The surface we are looking at is made of helices, a stretch of strand and the loops around them. It belongs to a Staphylococcus sugar-phosphate isomerase of the RpiB/LacA/LacB family, and our candidate for covering it is a helical minibinder of 64 residues.

Here is the target: MKLYLNATTKGQALKEKLLSFLVAKGHDVVDLTSSEDGDDVFKVTQQTVMKIQSDLESKAIIVDDYGIAPFIIANKYKHIICASVSDEQSSKMTRRHNNTNIIVLGSEIIGATLVQNCADAFFKADYDAGRHQIRIDMLNHMC

And here is the starting binder: QTEEEKFYDKAYEVMDEIIEKLGLKEGESYEPLLFKQIVNAPGLIMNSPEGFEIFLEEFKKFLS

This is the structural model for those sequences.
């Protein structure tokens, strides 16, 4: 499974720590971060969304200062279920319950160790399709 | 009532609160996006008063 990683300028320091951690854990990580686009949260989010839309088995993490703007933006796109995650349990439960394909993390909300645990939990969690498919269909139709 | 049902009941309550606080009209096109945000950020929006206020400010800007 391919994992895309992106960040705004405000999230880049935490993203670098997260990138190093995920690579060390053996994840297949592609860093999308661009120095030219990092101040444009719409471009950062859109570029990440486009990767996921081209391969719906892939997952992504976007790092920002609060992780709210990319969260709102990403959820406007078809086939995208983006979660704003502040703890390890929420990251795991979001993936398993909502079939989340993008999470956003805020460097002003979450510390580096917890970010690593949230990312690792997101990657390892399996989606529980039986009980939750009806809910996912509702979310997709609402947008 | 299952835990899943309790979760969605809370999400609808929070959605109604946001609609009221921002002075929005019910039945508008923003409602599906707002609900999608709430259910995908329970730590931020449902369980953190500070996170809730930050979200309100950003969502209001987004609607402008």
């Amino acid at each position: 499974m391919k994992l895309y990683l992106n960040a705004t300028t405000k999230g880049q320091a935490l993203k670098e720590k997260l990138l190093s951690f995920l690579v060390a854990k053996g994840h297949d990580v592609v860093d999308l971060t661009s120095s030219e686009d990092g101040d444009d949260v719409f471009k950062v989010t859109q570029q990440t969304v486009m990767k996921i839309q081209s391969d719906l088995e892939s997952k992504a993490i976007i790092v920002d200062d609060y992780g709210i703007a990319p969260f709102i933006i990403a959820n406007k796109y078809k086939h995208i279920i983006c979660a704003s995650v502040s703890d390890e349990q929420s990251s795991k439960m979001t993936r398993r319950h909502n079939n989340t394909n993008i999470i956003v993390l805020g460097s002003e909300i979450i510390g580096a160790t917890l970010v690593q645990n949230c990312a690792d939990a997101f990657f390892k969690a399996d989606y529980d399709a039986g009980r939750h498919q009806i809910r996912i269909d509702m979310l997709n139709h609402m947008c | 009532q299952t835990e899943e049902e309790k979760f969605y009941d809370k999400a609808y309550e929070v959605m109604d609160e946001i609609i009221e606080k921002l002075g929005l009209k019910e039945g508008e096109s923003y409602e599906p996006l707002l609900f999608k945000q709430i259910v995908n950020a329970p730590g931020l929006i449902m369980n953190s008063p500070e996170g809730f206020e930050i979200f309100l400010e950003e969502f209001k800007k987004f609607l402008s």

Every structure and outcome I describe is a computed view of the interface, and none is a laboratory measurement. Each variant is made from the best design so far, which I call the reference, and every swap is in the binder. We begin with a reference that has no reliable predicted position on the target.

Against this reference, K36N is predicted to leave us with a poorer binder. A long, positive side chain in helix 2 becomes a short, neutral amide. Neither design settles on the target, so I have no trustworthy contacts to explain the loss.

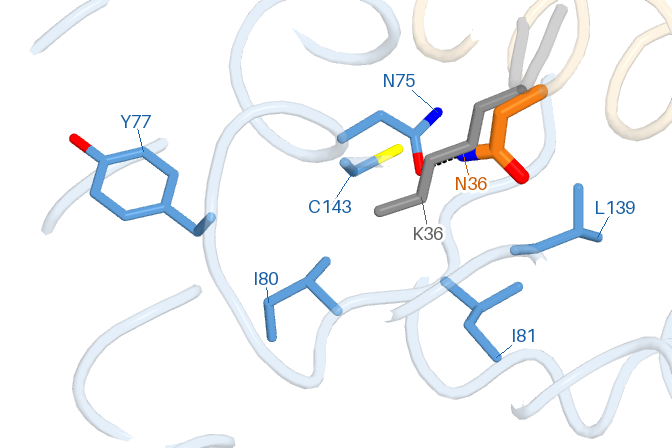
K36N near target N75, Y77, I80, I81, L139 and C143, with the old side chain gray, the new one orange and target residues blue. These views use one predicted model apiece and draw its polar contacts as dashes; the text goes by what most predictions agree on, which may be fewer bonds.

Variant Y8W behaves in the prediction much like the reference. It enlarges an aromatic side chain in helix 1, but the binder's placement remains uncertain, and we keep tyrosine.

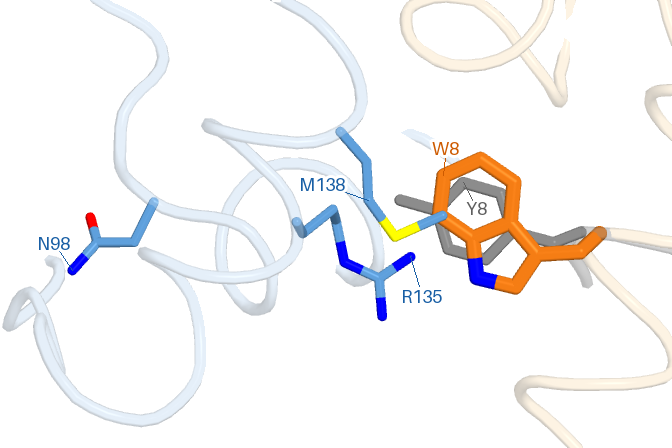
Y8W with target N98, R135 and M138.

P32R, placed in the reference, leaves predicted binding about where it was. Trading rigid proline for flexible, charged arginine in helix 2 is a big chemical change, yet no clear docking emerges.

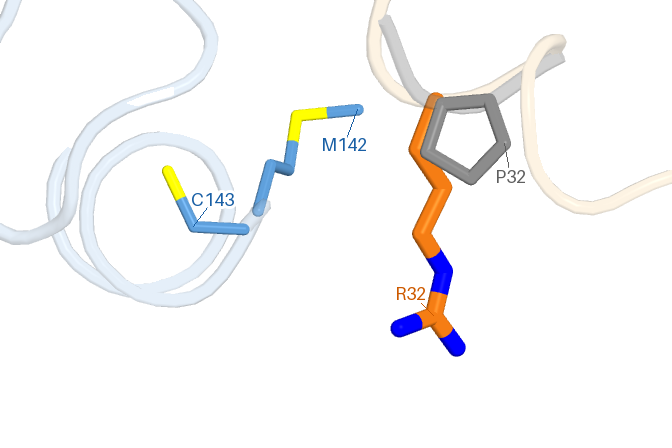
P32R with target M142 and C143.

Once A41K+F59L is introduced, the binder is expected to be weaker. A loop alanine gains length and charge while helix 4 loses an aromatic ring. With the swaps made together and the docking unresolved, I cannot divide the blame.

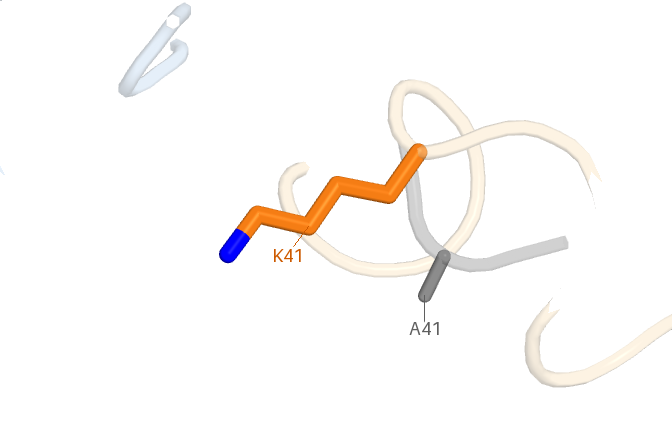
A41K, with the old binder laid onto the new pose and no target residue close enough to draw.

I45H is predicted to leave the binder essentially unchanged. A nonpolar side chain in helix 3 becomes a polar ring, and there is still no dependable interface to inspect.

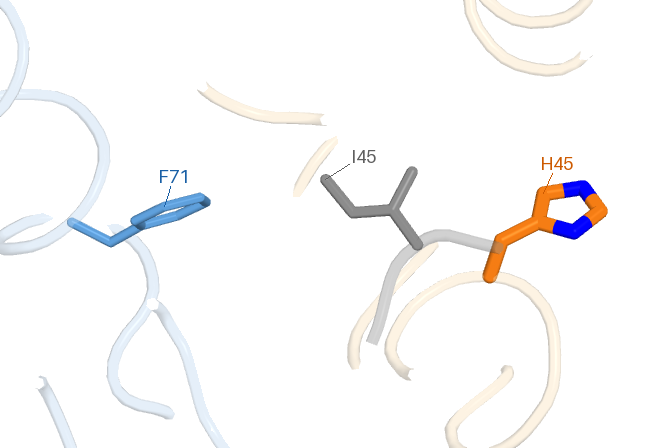
I45H with target F71.

Variant P32A+F62R is modelled as a compromised binder. It removes the helix 2 proline and puts a charge in place of a helix 4 phenylalanine. Either could be responsible, and the placement is too uncertain to help, so the starting design remains our reference.

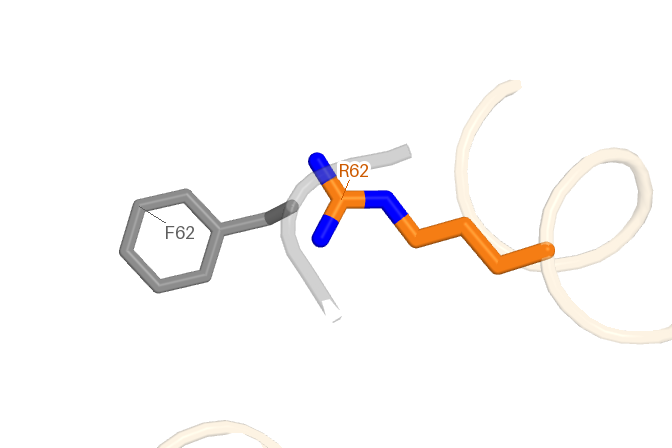
F62R, with the old binder laid onto the new pose and no target residue within drawing range.

I54L shifts predicted binding favorably. The binder now takes up a definite position, with its L54, in helix 4, resting against target Y66. Isoleucine and leucine are the same size and similarly greasy, so I infer that shape matters. Leucine branches farther from the backbone, which may suit the tyrosine ring, the helix or both. This variant becomes the reference.

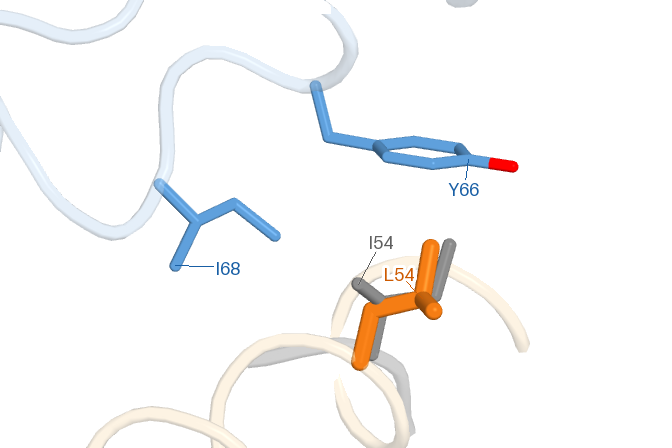
I54L with target Y66 and I68.

Once K10R+L56V is introduced, the binder is predicted to become tighter. Position 10, in helix 1, keeps its positive charge, and position 56, in helix 4, gets a smaller nonpolar side chain. Neither touches the target consistently before or after, so contacts do not explain the gain. We carry both forward without knowing which deserves the credit.

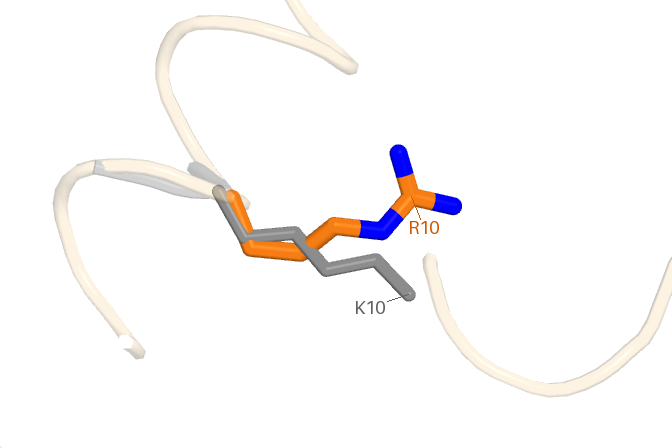
K10R, with no target residue near enough to draw.

Against this new reference, K36F is predicted to give a far poorer binder. The binder's K36 lies against target N75 and I81 and hydrogen bonds to the backbone of N75 and I80. Phenylalanine keeps the packing, but its ring cannot donate those bonds. Elsewhere, binder Q37 loses its hydrogen bond and packing with target N75, and binder F62 parts from target A69. The lysine seems to anchor more than its own corner.

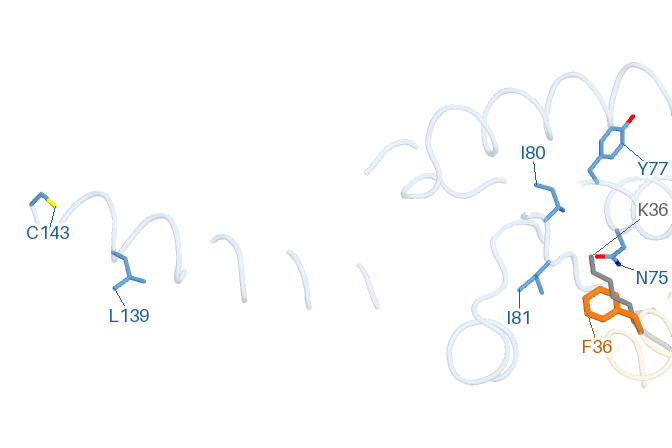
K36F with target N75, Y77, I80, I81, L139 and C143.

Variant A41Y comes out of the computation severely compromised. In the reference, this loop alanine nestles against target F71 and S84. With tyrosine there, the whole binder loses its defined position. The likely reading is that a methyl group fits this space and a large ring does not.

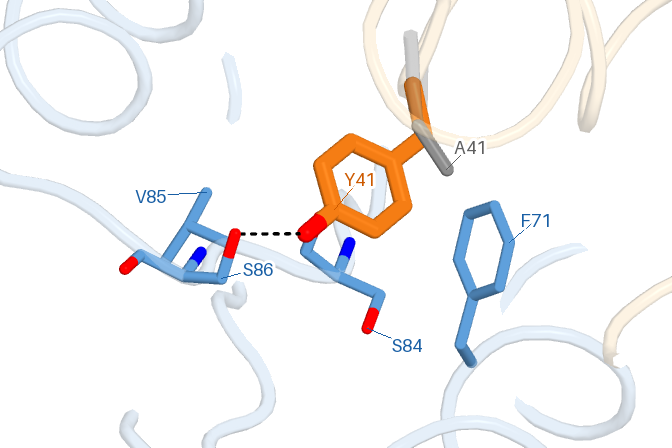
A41Y with target F71, S84, V85 and S86.

L54Q, placed in the reference, shifts predicted binding unfavorably. Where leucine leans on target Y66, glutamine only grazes Y66 and I68. Binder F62 also trades its contact with target A69 for one with K76. A polar amide probably covers the tyrosine ring less well, and leucine stays.

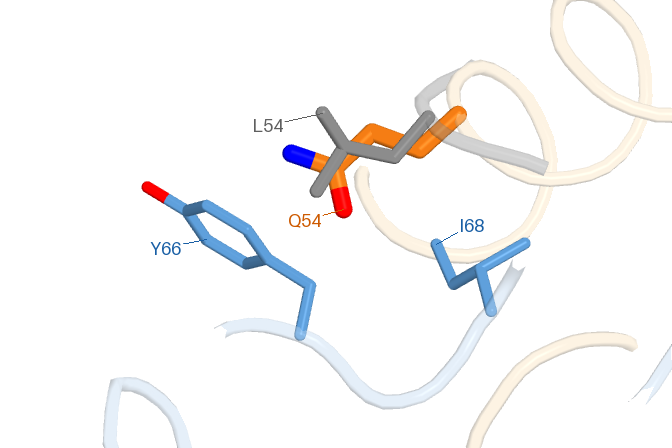
L54Q with target Y66 and I68.

Once Q37L is introduced, the binder is expected to be far tighter. The glutamine, in helix 2, sits against target F71, I72 and N75 and hydrogen bonds to N75. Leucine touches the same residues and gives up the bond. Why would that help? Burying an amide means stripping away its water, and beside phenylalanine and isoleucine the bond may not repay that cost. We take this variant as the reference.

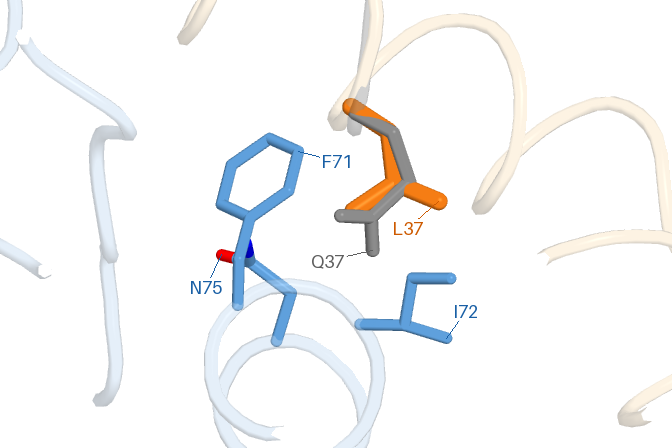
Q37L with target F71, I72 and N75.

Against it, Y8F is predicted to leave the binder much the same. The tyrosine has no lasting contact with the target, whereas phenylalanine, lacking the hydroxyl, meets target R135. An added contact need not mean a better design, and tyrosine stays.

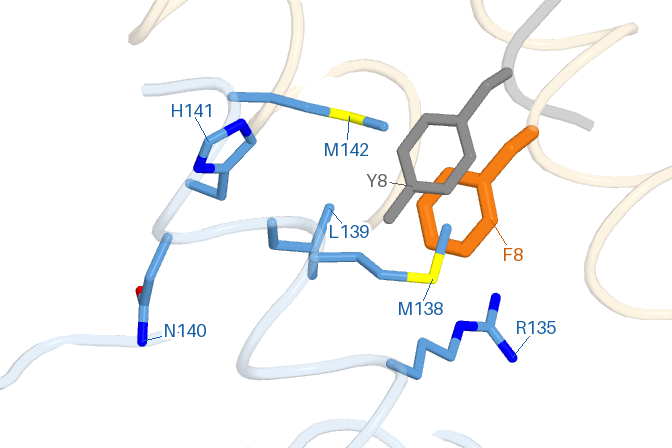
Y8F with target R135, M138, L139, N140, H141 and M142.

Variant E58T is modelled as roughly equivalent to the reference. The glutamate, in helix 4, lies along target I68, A69 and I72, and the shorter threonine reaches only I68 and I72. Apparently neither the charge nor the reach to A69 is essential. The reference keeps glutamate.

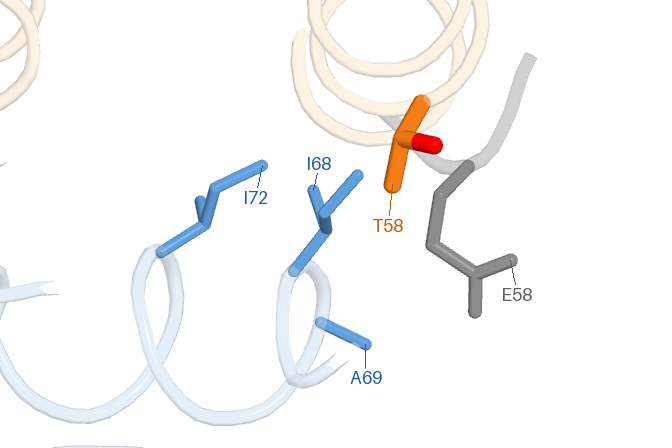
E58T with target I68, A69 and I72.

L37N moves predicted binding in an unfavorable direction. Asparagine still touches target F71 and I72, but it replaces leucine's packing against N75 with a hydrogen bond, and binder F62 loses target A69. Both amides tried here bond to N75 and both trail leucine, which suggests that this spot rewards nonpolar surface.

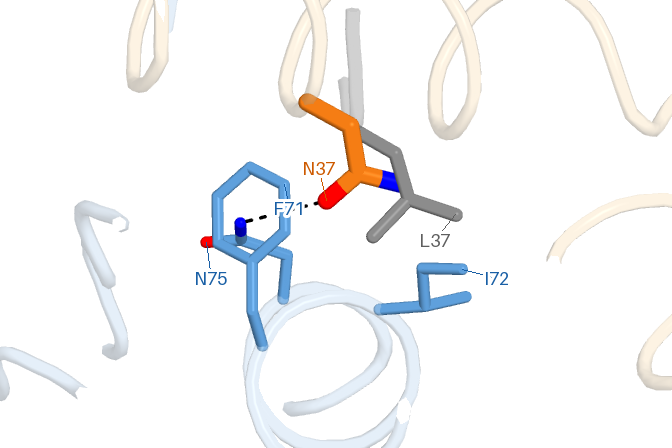
L37N with target F71, I72 and N75.

Once F59K is introduced, the binder is predicted to become much weaker. The phenylalanine, in helix 4, presses on target I72, and with lysine the complex no longer has a reliable arrangement. A charge is probably costly beside that isoleucine, though losing the ring could also disturb the binder's own fold.

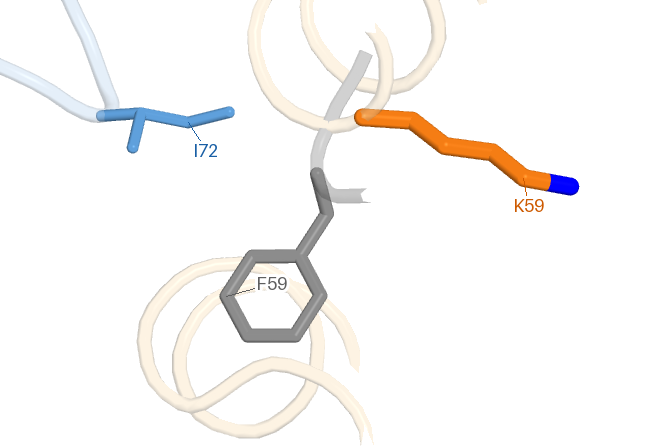
F59K with target I72, the variant laid onto the earlier design's pose.

Against the reference, N40Q is predicted to make a poorer binder. The asparagine, in helix 2, contacts target F71 and A83, hydrogen bonds to N98, and pairs backbone to backbone with S84. Glutamine keeps all of that, adding packing against target N98 and hydrogen bonds to T100 and the backbone of C82. So the contacts do not explain the loss. Perhaps the longer side chain is strained, or costs more to hold still.

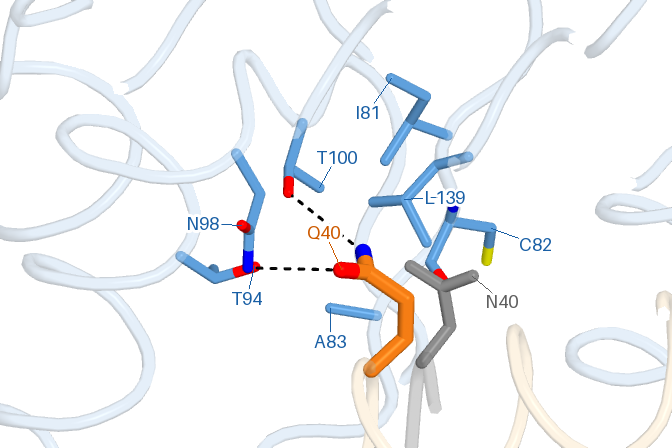
N40Q with target I81, C82, A83, T94, N98, T100 and L139.

Variant L54E behaves in the prediction as a compromised binder. Leucine's contact with target Y66 disappears, and glutamate merely brushes target I68. As with glutamine, a polar tip seems a poor substitute for hydrocarbon against that ring.

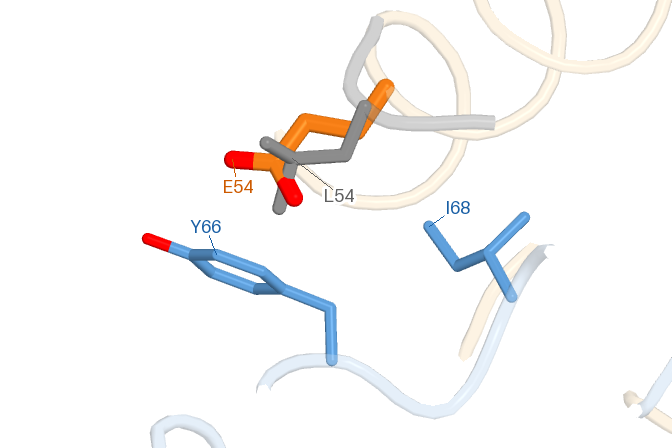
L54E with target Y66 and I68.

The best design, then, is K10R+Q37L+I54L+L56V. It is predicted to bind far better than the start, and its interface is modelled with confidence.

Here is its sequence: QTEEEKFYDRAYEVMDEIIEKLGLKEGESYEPLLFKLIVNAPGLIMNSPEGFELFVEEFKKFLS

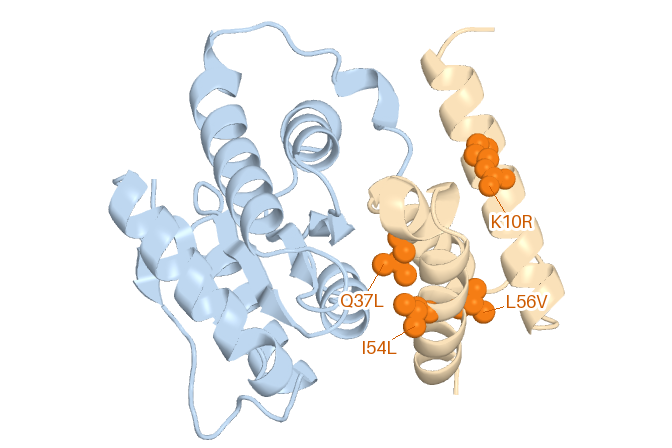
The whole final complex, with the target pale blue, the binder pale orange and the side chains changed by K10R+Q37L+I54L+L56V as orange spheres.

So what does this target want? The predictions favor nonpolar cover for the helical patch around its I68, F71 and I72. Binder L37 and F59 supply that cover, and the amides tried at 37 and the lysine at 59 do worse. Binder L44, F55 and F62 join in, while L33 meets target N75 and K76 and F35 meets target M142, although none of these is tested alone. Against target Y66, the preferred residue at binder position 54 is leucine, ahead of glutamine, glutamate and even isoleucine. Binder position 58 is more forgiving, accepting glutamate or threonine.

Toward the target's strand, the predictions favor well-fitted polar groups: lysine at binder position 36 to bond with the target backbone, and asparagine over glutamine at 40. Next door, at 41, they favor small alanine. The things to avoid are bulk at 41, a ring in place of the lysine at 36, and polar or charged side chains at 37, 54 and 59, even where one offers an extra hydrogen bond.